Biochemist: The site on this Alkalibacter acyl-CoA thioesterase mixes greasy methionines and leucines with charged arginines and glutamates. How does an antibody Fv cover the former while satisfying the latter?

The target sequence is: MKKDRYHRKVFYYETDKMGIVHHANYIRMMEEARIHLLENLGLPYDRLEEMGLMIPVLHAECKYKIPLRFGDAFQIDMVITEMTGVRMSIVYTIYGEDGITIHATGSTKHAFVDEQLHPIRLRRRFPEVYEMLLMTTLNKKEESK

The starting Fv is: VH: QVQLVQSGAEVKKPGSSVKVSCKASGGSINKGAVSWVRQAPGQGLEWMGWIHSRVDKINYAQKFQGRVIITADESSNTAYMELNSLKSEDTAVYYCAKGEFKFDKKQKELHLFFLGIWGQGTMVTVSS VL: DIVLTQTPLSLPVSLGDQASISCRSSQSLEYDDGTSYLHWYLQKPGQSPKLLIYKASNRFSGVPDRFSGSGSGTDFTLKISRVEAEDLGVYFCSQNQLPKAYTFGAGTKLELK

Here is the predicted structure of the unmutated complex.
Amino acid sequence: MKKDRYHRKVFYYETDKMGIVHHANYIRMMEEARIHLLENLGLPYDRLEEMGLMIPVLHAECKYKIPLRFGDAFQIDMVITEMTGVRMSIVYTIYGEDGITIHATGSTKHAFVDEQLHPIRLRRRFPEVYEMLLMTTLNKKEESK
Amino acid sequence: QVQLVQSGAEVKKPGSSVKVSCKASGGSINKGAVSWVRQAPGQGLEWMGWIHSRVDKINYAQKFQGRVIITADESSNTAYMELNSLKSEDTAVYYCAKGEFKFDKKQKELHLFFLGIWGQGTMVTVSS
Amino acid sequence: DIVLTQTPLSLPVSLGDQASISCRSSQSLEYDDGTSYLHWYLQKPGQSPKLLIYKASNRFSGVPDRFSGSGSGTDFTLKISRVEAEDLGVYFCSQNQLPKAYTFGAGTKLELK
Repeated sequence: MKKDRYHRKVFYYETDKMGIVHHANYIRMMEEARIHLLENLGLPYDRLEEMGLMIPVLHAECKYKIPLRFGDAFQIDMVITEMTGVRMSIVYTIYGEDGITIHATGSTKHAFVDEQLHPIRLRRRFPEVYEMLLMTTLNKKEESK
Repeated sequence: QVQLVQSGAEVKKPGSSVKVSCKASGGSINKGAVSWVRQAPGQGLEWMGWIHSRVDKINYAQKFQGRVIITADESSNTAYMELNSLKSEDTAVYYCAKGEFKFDKKQKELHLFFLGIWGQGTMVTVSS
Repeated sequence: DIVLTQTPLSLPVSLGDQASISCRSSQSLEYDDGTSYLHWYLQKPGQSPKLLIYKASNRFSGVPDRFSGSGSGTDFTLKISRVEAEDLGVYFCSQNQLPKAYTFGAGTKLELK
């Protein structure tokens, strides 16, 4: 397979007076891509929440290179770059319609917590989720004992 | 429910290759890993390898490393197992099998890494 | 490599008997969550294998409650409380060191006396 990138067109409400995507909406686009990846791995987020697993964002950043405009098609490639049993880091590349031109890059960092927002060890509480996320990680490091 | 339908029986000569297909319906071949397991006549089950194409991972059993190629084609929703340099000892029924991504609300479980869905099997006979 | 050893290899029974099949692993199958990743399959004559028990003791969907699995670590048992004709066939234990290689025991043939 080639990677399954998240893709869609820019909506009108995502743009500002200059006709370009507002910088904050890139964070939402990254969230959409993250949810898409989890669904493709068989880990839809609503099901994870029903199991008592939450994955809040601790840090988000985006670097803007070439504006996206209303009606532009874009594609997001994402890679889990680090995964421990308590934290996860993701890097995003936002391409234009051609799948080559980079419009933005970003990253997010996440924690694994229960419904009361207490940290959990994913390997102990949700081993199949842990192993699936670890398997998708570019530079995987297994949690020590 | 995902169902796996395999290609038909084959008769092959020693030294040749066979490629068995495994088509998924009612779900995606790429959700979860697809394993290949064979069973020689009167013998037990022997795992050959798996592919998890969504994450670009393949794992082959040591016995078959270098002779087996496992692939998946998302567009046709089909996985393939090719076994090269066939010998009479390779005469067996070849099964594809997978876990389905399935959340059981009552048991609060994911069915991800065990083989709950099996194809019907493909007999490959290697004879001169 | 993990080796699974099943005993007995053949188990003659009468219908209505209780049956017990053992599987021993060369290494612990226990994961950090305290569960053991040992599964049981039944293969009836002319059919593909079917999953019965996963993670040592959990019945798969549609499996009758006369089947039960127990054990942890290295020693596992499958029990059938009252054997029925549809239960005849070959039983395999299997392990899958998440998400690594699978291995199978050699099988136990449950057959009529």

Structural biologist: That is the chemical problem on this mostly helical surface. Every structure and binding effect here is computed, not measured. Numbering is sequential along each chain: H: marks heavy, L: light, and unprefixed residues are the target's. Each mutant is compared with its parent, the best design so far.

Biochemist: In CDR-H3, H:F103 lies against R47, E50 and M51, and H:F113 against E128, E131 and M132. What happens to binding with F to W at position H:103 and F to I at H:113?

Structural biologist: It likely falls sharply, and no reliable pose emerges. Losing the H:113 ring may remove support along that helix, but the mutations can't be separated.

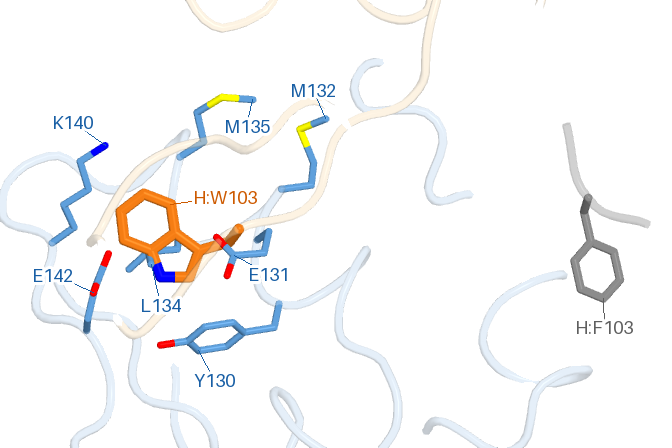
F to W at H:103, overlaid on the parent's pose near E131, M132 and M135, with the old side chain gray, the new orange and the target blue. Dashes in these pictures mark polar contacts in a single prediction; some don't hold up in repeat predictions, and the text doesn't count them.

Biochemist: H:F101 touches L41, G42 and M132, while L:D32 salt-bridges R123. Do F to W at position H:101 and D to E at L:32 favour or disfavour binding?

Structural biologist: They favour predicted binding, and both carry forward. Tryptophan adds N40 and glutamate keeps the bridge, although H:R54 loses its bridge to D4. The broader ring may cover more surface.

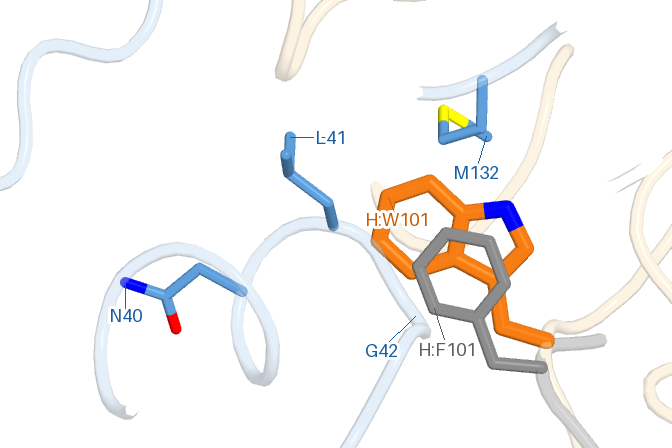
F to W at H:101, with N40, L41, G42 and M132.

Biochemist: H:F103 still meets R47, E50 and M51; L:Y31 rests on P127 and hydrogen-bonds to R123 and E131. Would F to L at position H:103 with Y to N at L:31 hold the target more firmly?

Structural biologist: No, far less firmly in the prediction, with no trustworthy pose. Removing aromatic rings from separate patches plausibly costs too much packing.

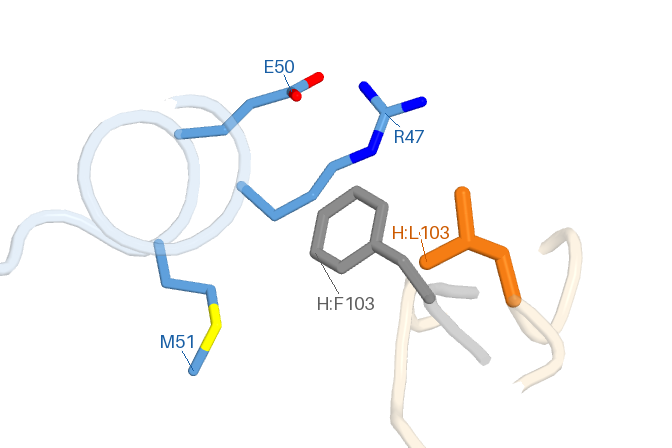
F to L at H:103, overlaid on the parent's pose beside R47, E50 and M51.

Biochemist: H:R54 hydrogen-bonds to the N40 backbone, and L:L98 contacts P127, E128 and E131. Keep, cut or indifferent: R to N at position H:54 with L to S at L:98?

Structural biologist: Cut; predicted binding worsens greatly, and the pose is uncertain. Both replacements are shorter and polar, so they may leave gaps.

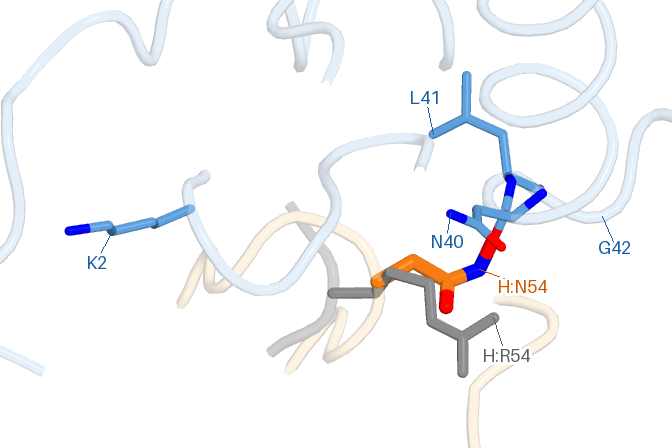
R to N at H:54, near N40, L41 and G42.

Biochemist: H:H52 touches M132 and M135; H:L112 sits against E128 and hydrogen-bonds to it through the backbone. What do H to Y at position H:52 and L to F at H:112 do?

Structural biologist: They weaken modelled binding. Tyrosine adds a hydrogen bond to the L41 backbone, and phenylalanine reaches L43 and M132. However, the bond to E128 disappears and H:W101 leaves N40, so the added bulk may displace CDR-H3.

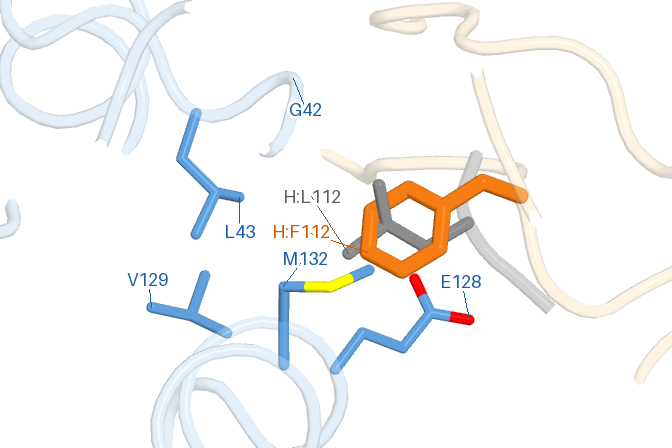
L to F at H:112, with L43, E128 and M132.

Biochemist: H:D56 has no consistent contact, and H:L110 nestles against L43 and M51. Is D to E at position H:56 with L to Q at H:110 an improvement?

Structural biologist: No, it's a predicted step backward. Glutamate reaches K2, glutamine trades L43 for E128, and H:W101 shifts from N40, L41 and M132 to L43 and M51. An amide probably suits this greasy patch poorly.

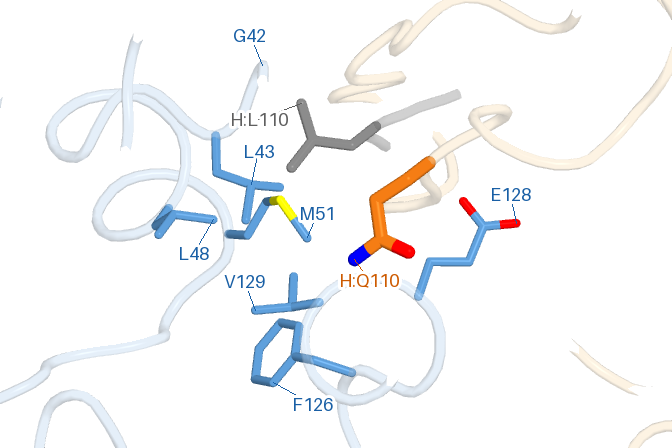
L to Q at H:110, near L43, M51 and E128.

Biochemist: Back to H:H52, on M132 and M135, and H:R54, bonded to N40. What happens with H to Y at position H:52 and R to L at H:54?

Structural biologist: Binding likely goes up, making this the parent. Tyrosine keeps both methionines, leucine lies against D4 and N40, and H:K31 reaches N40. Nonpolar packing may serve H:54 better than charge. The earlier setback with this tyrosine now points toward H:F112, without isolating it.

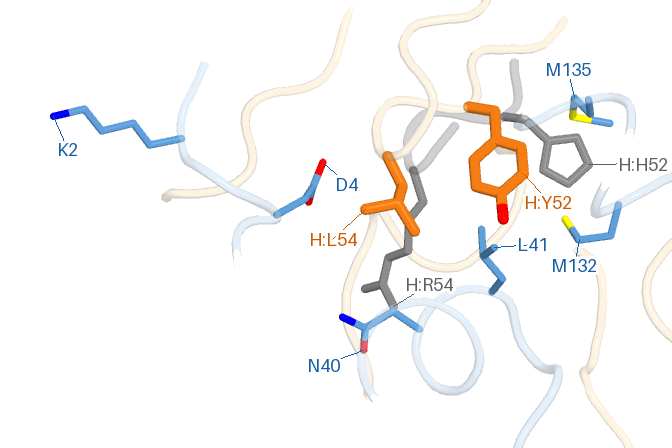
R to L at H:54 and H to Y at H:52, with D4, N40, M132 and M135.

Biochemist: H:F103 covers R47, E50 and M51, and L:P99 touches E131 and M135. Comment on whether F to W at position H:103 with P to F at L:99 favours binding.

Structural biologist: The predictions say it does, so both stay. Tryptophan retains the same partners, phenylalanine adds M132, and H:W101 hydrogen-bonds to the L41 backbone. Aromatic faces generally pack well on methionine, which may explain the gain. Since H:W103 is tolerated here, its earlier companion, H:I113, becomes the likelier culprit in that failure.

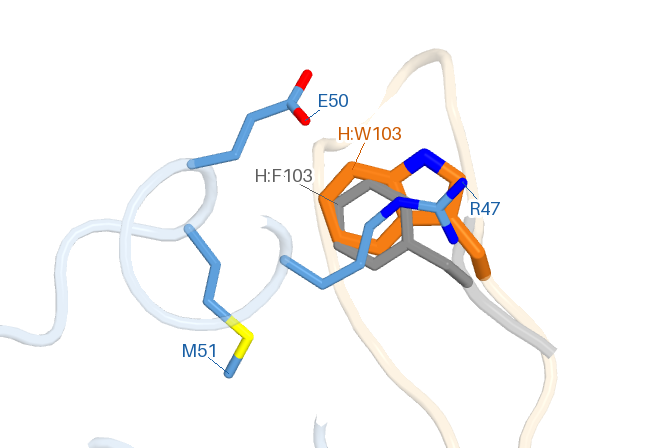
F to W at H:103, against R47, E50 and M51.

Biochemist: H:A33 has no lasting target contact, while L:D33 touches R124 and P127. I'm curious whether A to I at position H:33 and D to N at L:33 give a firmer hold.

Structural biologist: Yes, firmer as modelled, and this becomes the parent. Isoleucine makes no lasting contact either. Asparagine hydrogen-bonds to the R124 backbone, L:Y37 bonds to E128, and H:L54 reaches M1, though H:L112 loses its backbone bond. An amide can donate a hydrogen bond where a carboxylate cannot, which may help.

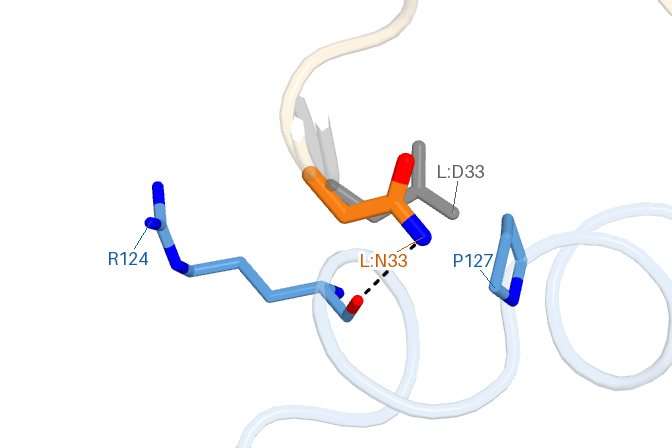
D to N at L:33, beside R124 and P127.

Biochemist: H:L112 contacts E128, and L:F99 spans E131, M132 and M135. What's your call on L to P at position H:112 with F to M at L:99?

Structural biologist: Cut; computed binding worsens a lot. Proline still touches E128, but methionine keeps only M135, and L:N33 loses its hydrogen bond. Proline may distort CDR-H3, compounding the loss of the ring.

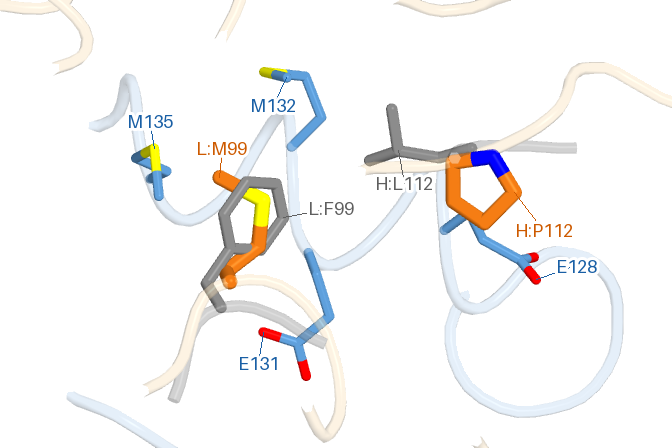
F to M at L:99 and L to P at H:112, with E128, E131, M132 and M135.

Biochemist: H:Y52 rests on M132, and H:W103 on R47, E50 and M51. What do Y to W at position H:52 and W to D at H:103 do to binding?

Structural biologist: They weaken it greatly in the model. The new tryptophan adds L41 and M135. Aspartate salt-bridges R47 but abandons E50 and M51, and H:W101 loses its bond to L41. An exposed ion pair probably cannot replace a broad ring.

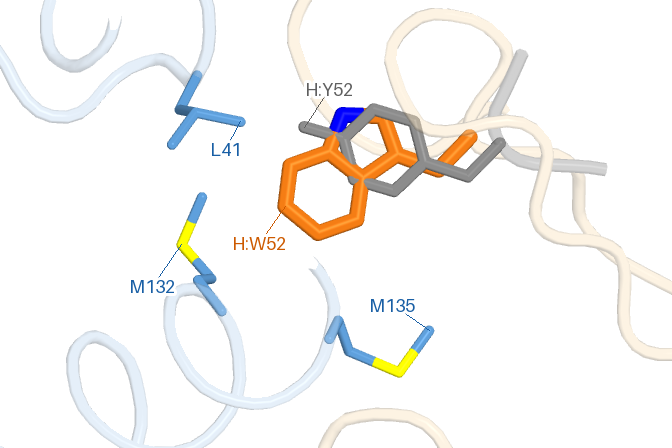
Y to W at H:52, with L41, M132 and M135.

Biochemist: H:L54 touches M1, D4, N40 and L41, and L:K55 salt-bridges E128. Does L to R at position H:54 with K to D at L:55 improve on the parent?

Structural biologist: No, it's predicted to be a large step backward. Arginine bridges to D4 but gives up M1 and L41. Aspartate has no stable partner, and L:Y37 and L:N33 lose their hydrogen bonds. An acid near E128 may repel it.

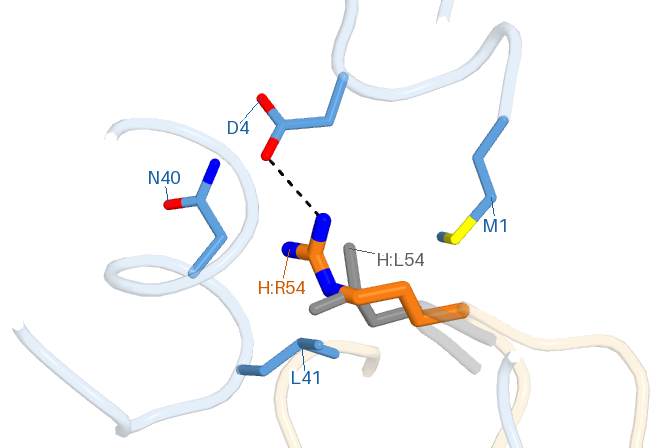
L to R at H:54, with M1, D4, N40 and L41.

Biochemist: L:Y31 lies on R123 and P127 and hydrogen-bonds to E131; L:F99 covers E131, M132 and M135. What happens with Y to E at position L:31 and F to M at L:99?

Structural biologist: Binding likely goes down. Methionine keeps all of phenylalanine's partners this time, but glutamate finds no steady contact, and L:E32 loses its bridge to R123. That suggests trouble mainly in CDR-L1, perhaps repulsion from E131.

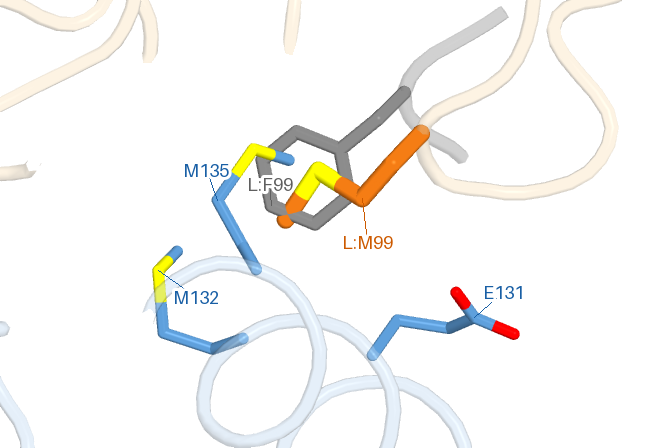
F to M at L:99, with E131, M132 and M135.

Biochemist: Starting from those same parent contacts, do Y to L at position L:31 and F to V at L:99 favour or disfavour binding?

Structural biologist: They disfavour predicted binding. Leucine retains only P127, valine misses M132, and L:N33 leaves R124. Both side chains seem too short, and leucine cannot hydrogen-bond to E131.

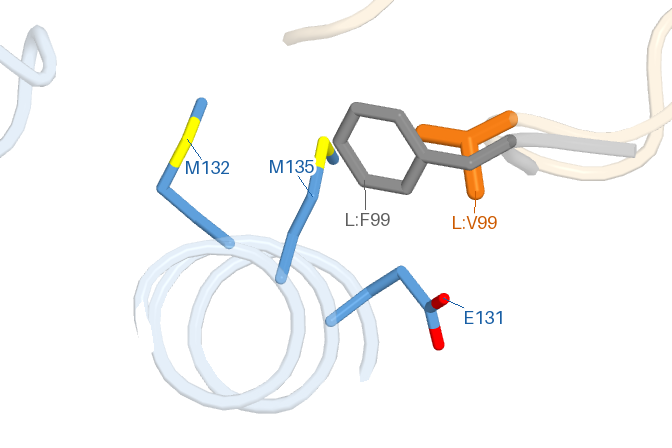
F to V at L:99, with E131, M132 and M135.

Biochemist: Which design comes out best overall?

Structural biologist: The one carrying H:I33, H:Y52, H:L54, H:W101, H:W103, L:E32, L:N33 and L:F99. It is predicted to bind far better than the start, with a confidently modelled interface.

Its sequence is: VH: QVQLVQSGAEVKKPGSSVKVSCKASGGSINKGIVSWVRQAPGQGLEWMGWIYSLVDKINYAQKFQGRVIITADESSNTAYMELNSLKSEDTAVYYCAKGEWKWDKKQKELHLFFLGIWGQGTMVTVSS VL: DIVLTQTPLSLPVSLGDQASISCRSSQSLEYENGTSYLHWYLQKPGQSPKLLIYKASNRFSGVPDRFSGSGSGTDFTLKISRVEAEDLGVYFCSQNQLFKAYTFGAGTKLELK

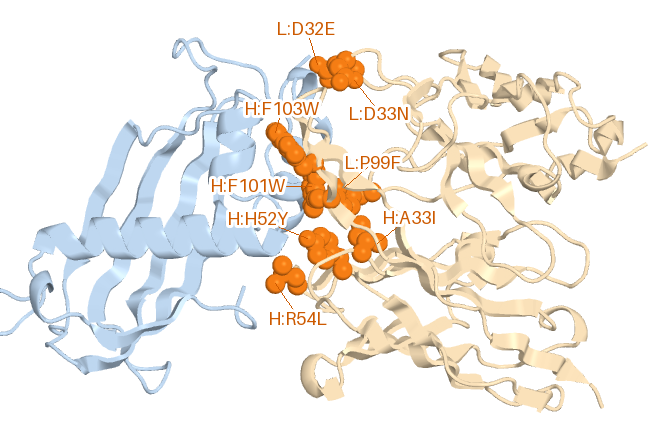
The final complex, with the target pale blue, the binder pale orange and changed side chains as orange spheres.

Biochemist: So what does this target want?

Structural biologist: Mutations came in pairs, so individual credit is inferred. The predictions favour aromatics over the greasy patches: H:W101 on G42, L43 and M132, H:W103 across R47, E50 and M51, and H:Y52 and L:F99 on the M132–M135 helix. They favour leucine at H:54, H:110, H:112 and L:98, and keeping H:F113.

Around that packing, they favour matched polar partners: L:Y31 for E131, L:E32 for R123, L:N33 for the R124 backbone, and L:Y37 and L:K55 for E128. They disfavour shrinking the rings, trading packing for a salt bridge, putting proline or extra bulk at H:112, and placing acids beside E128 or E131.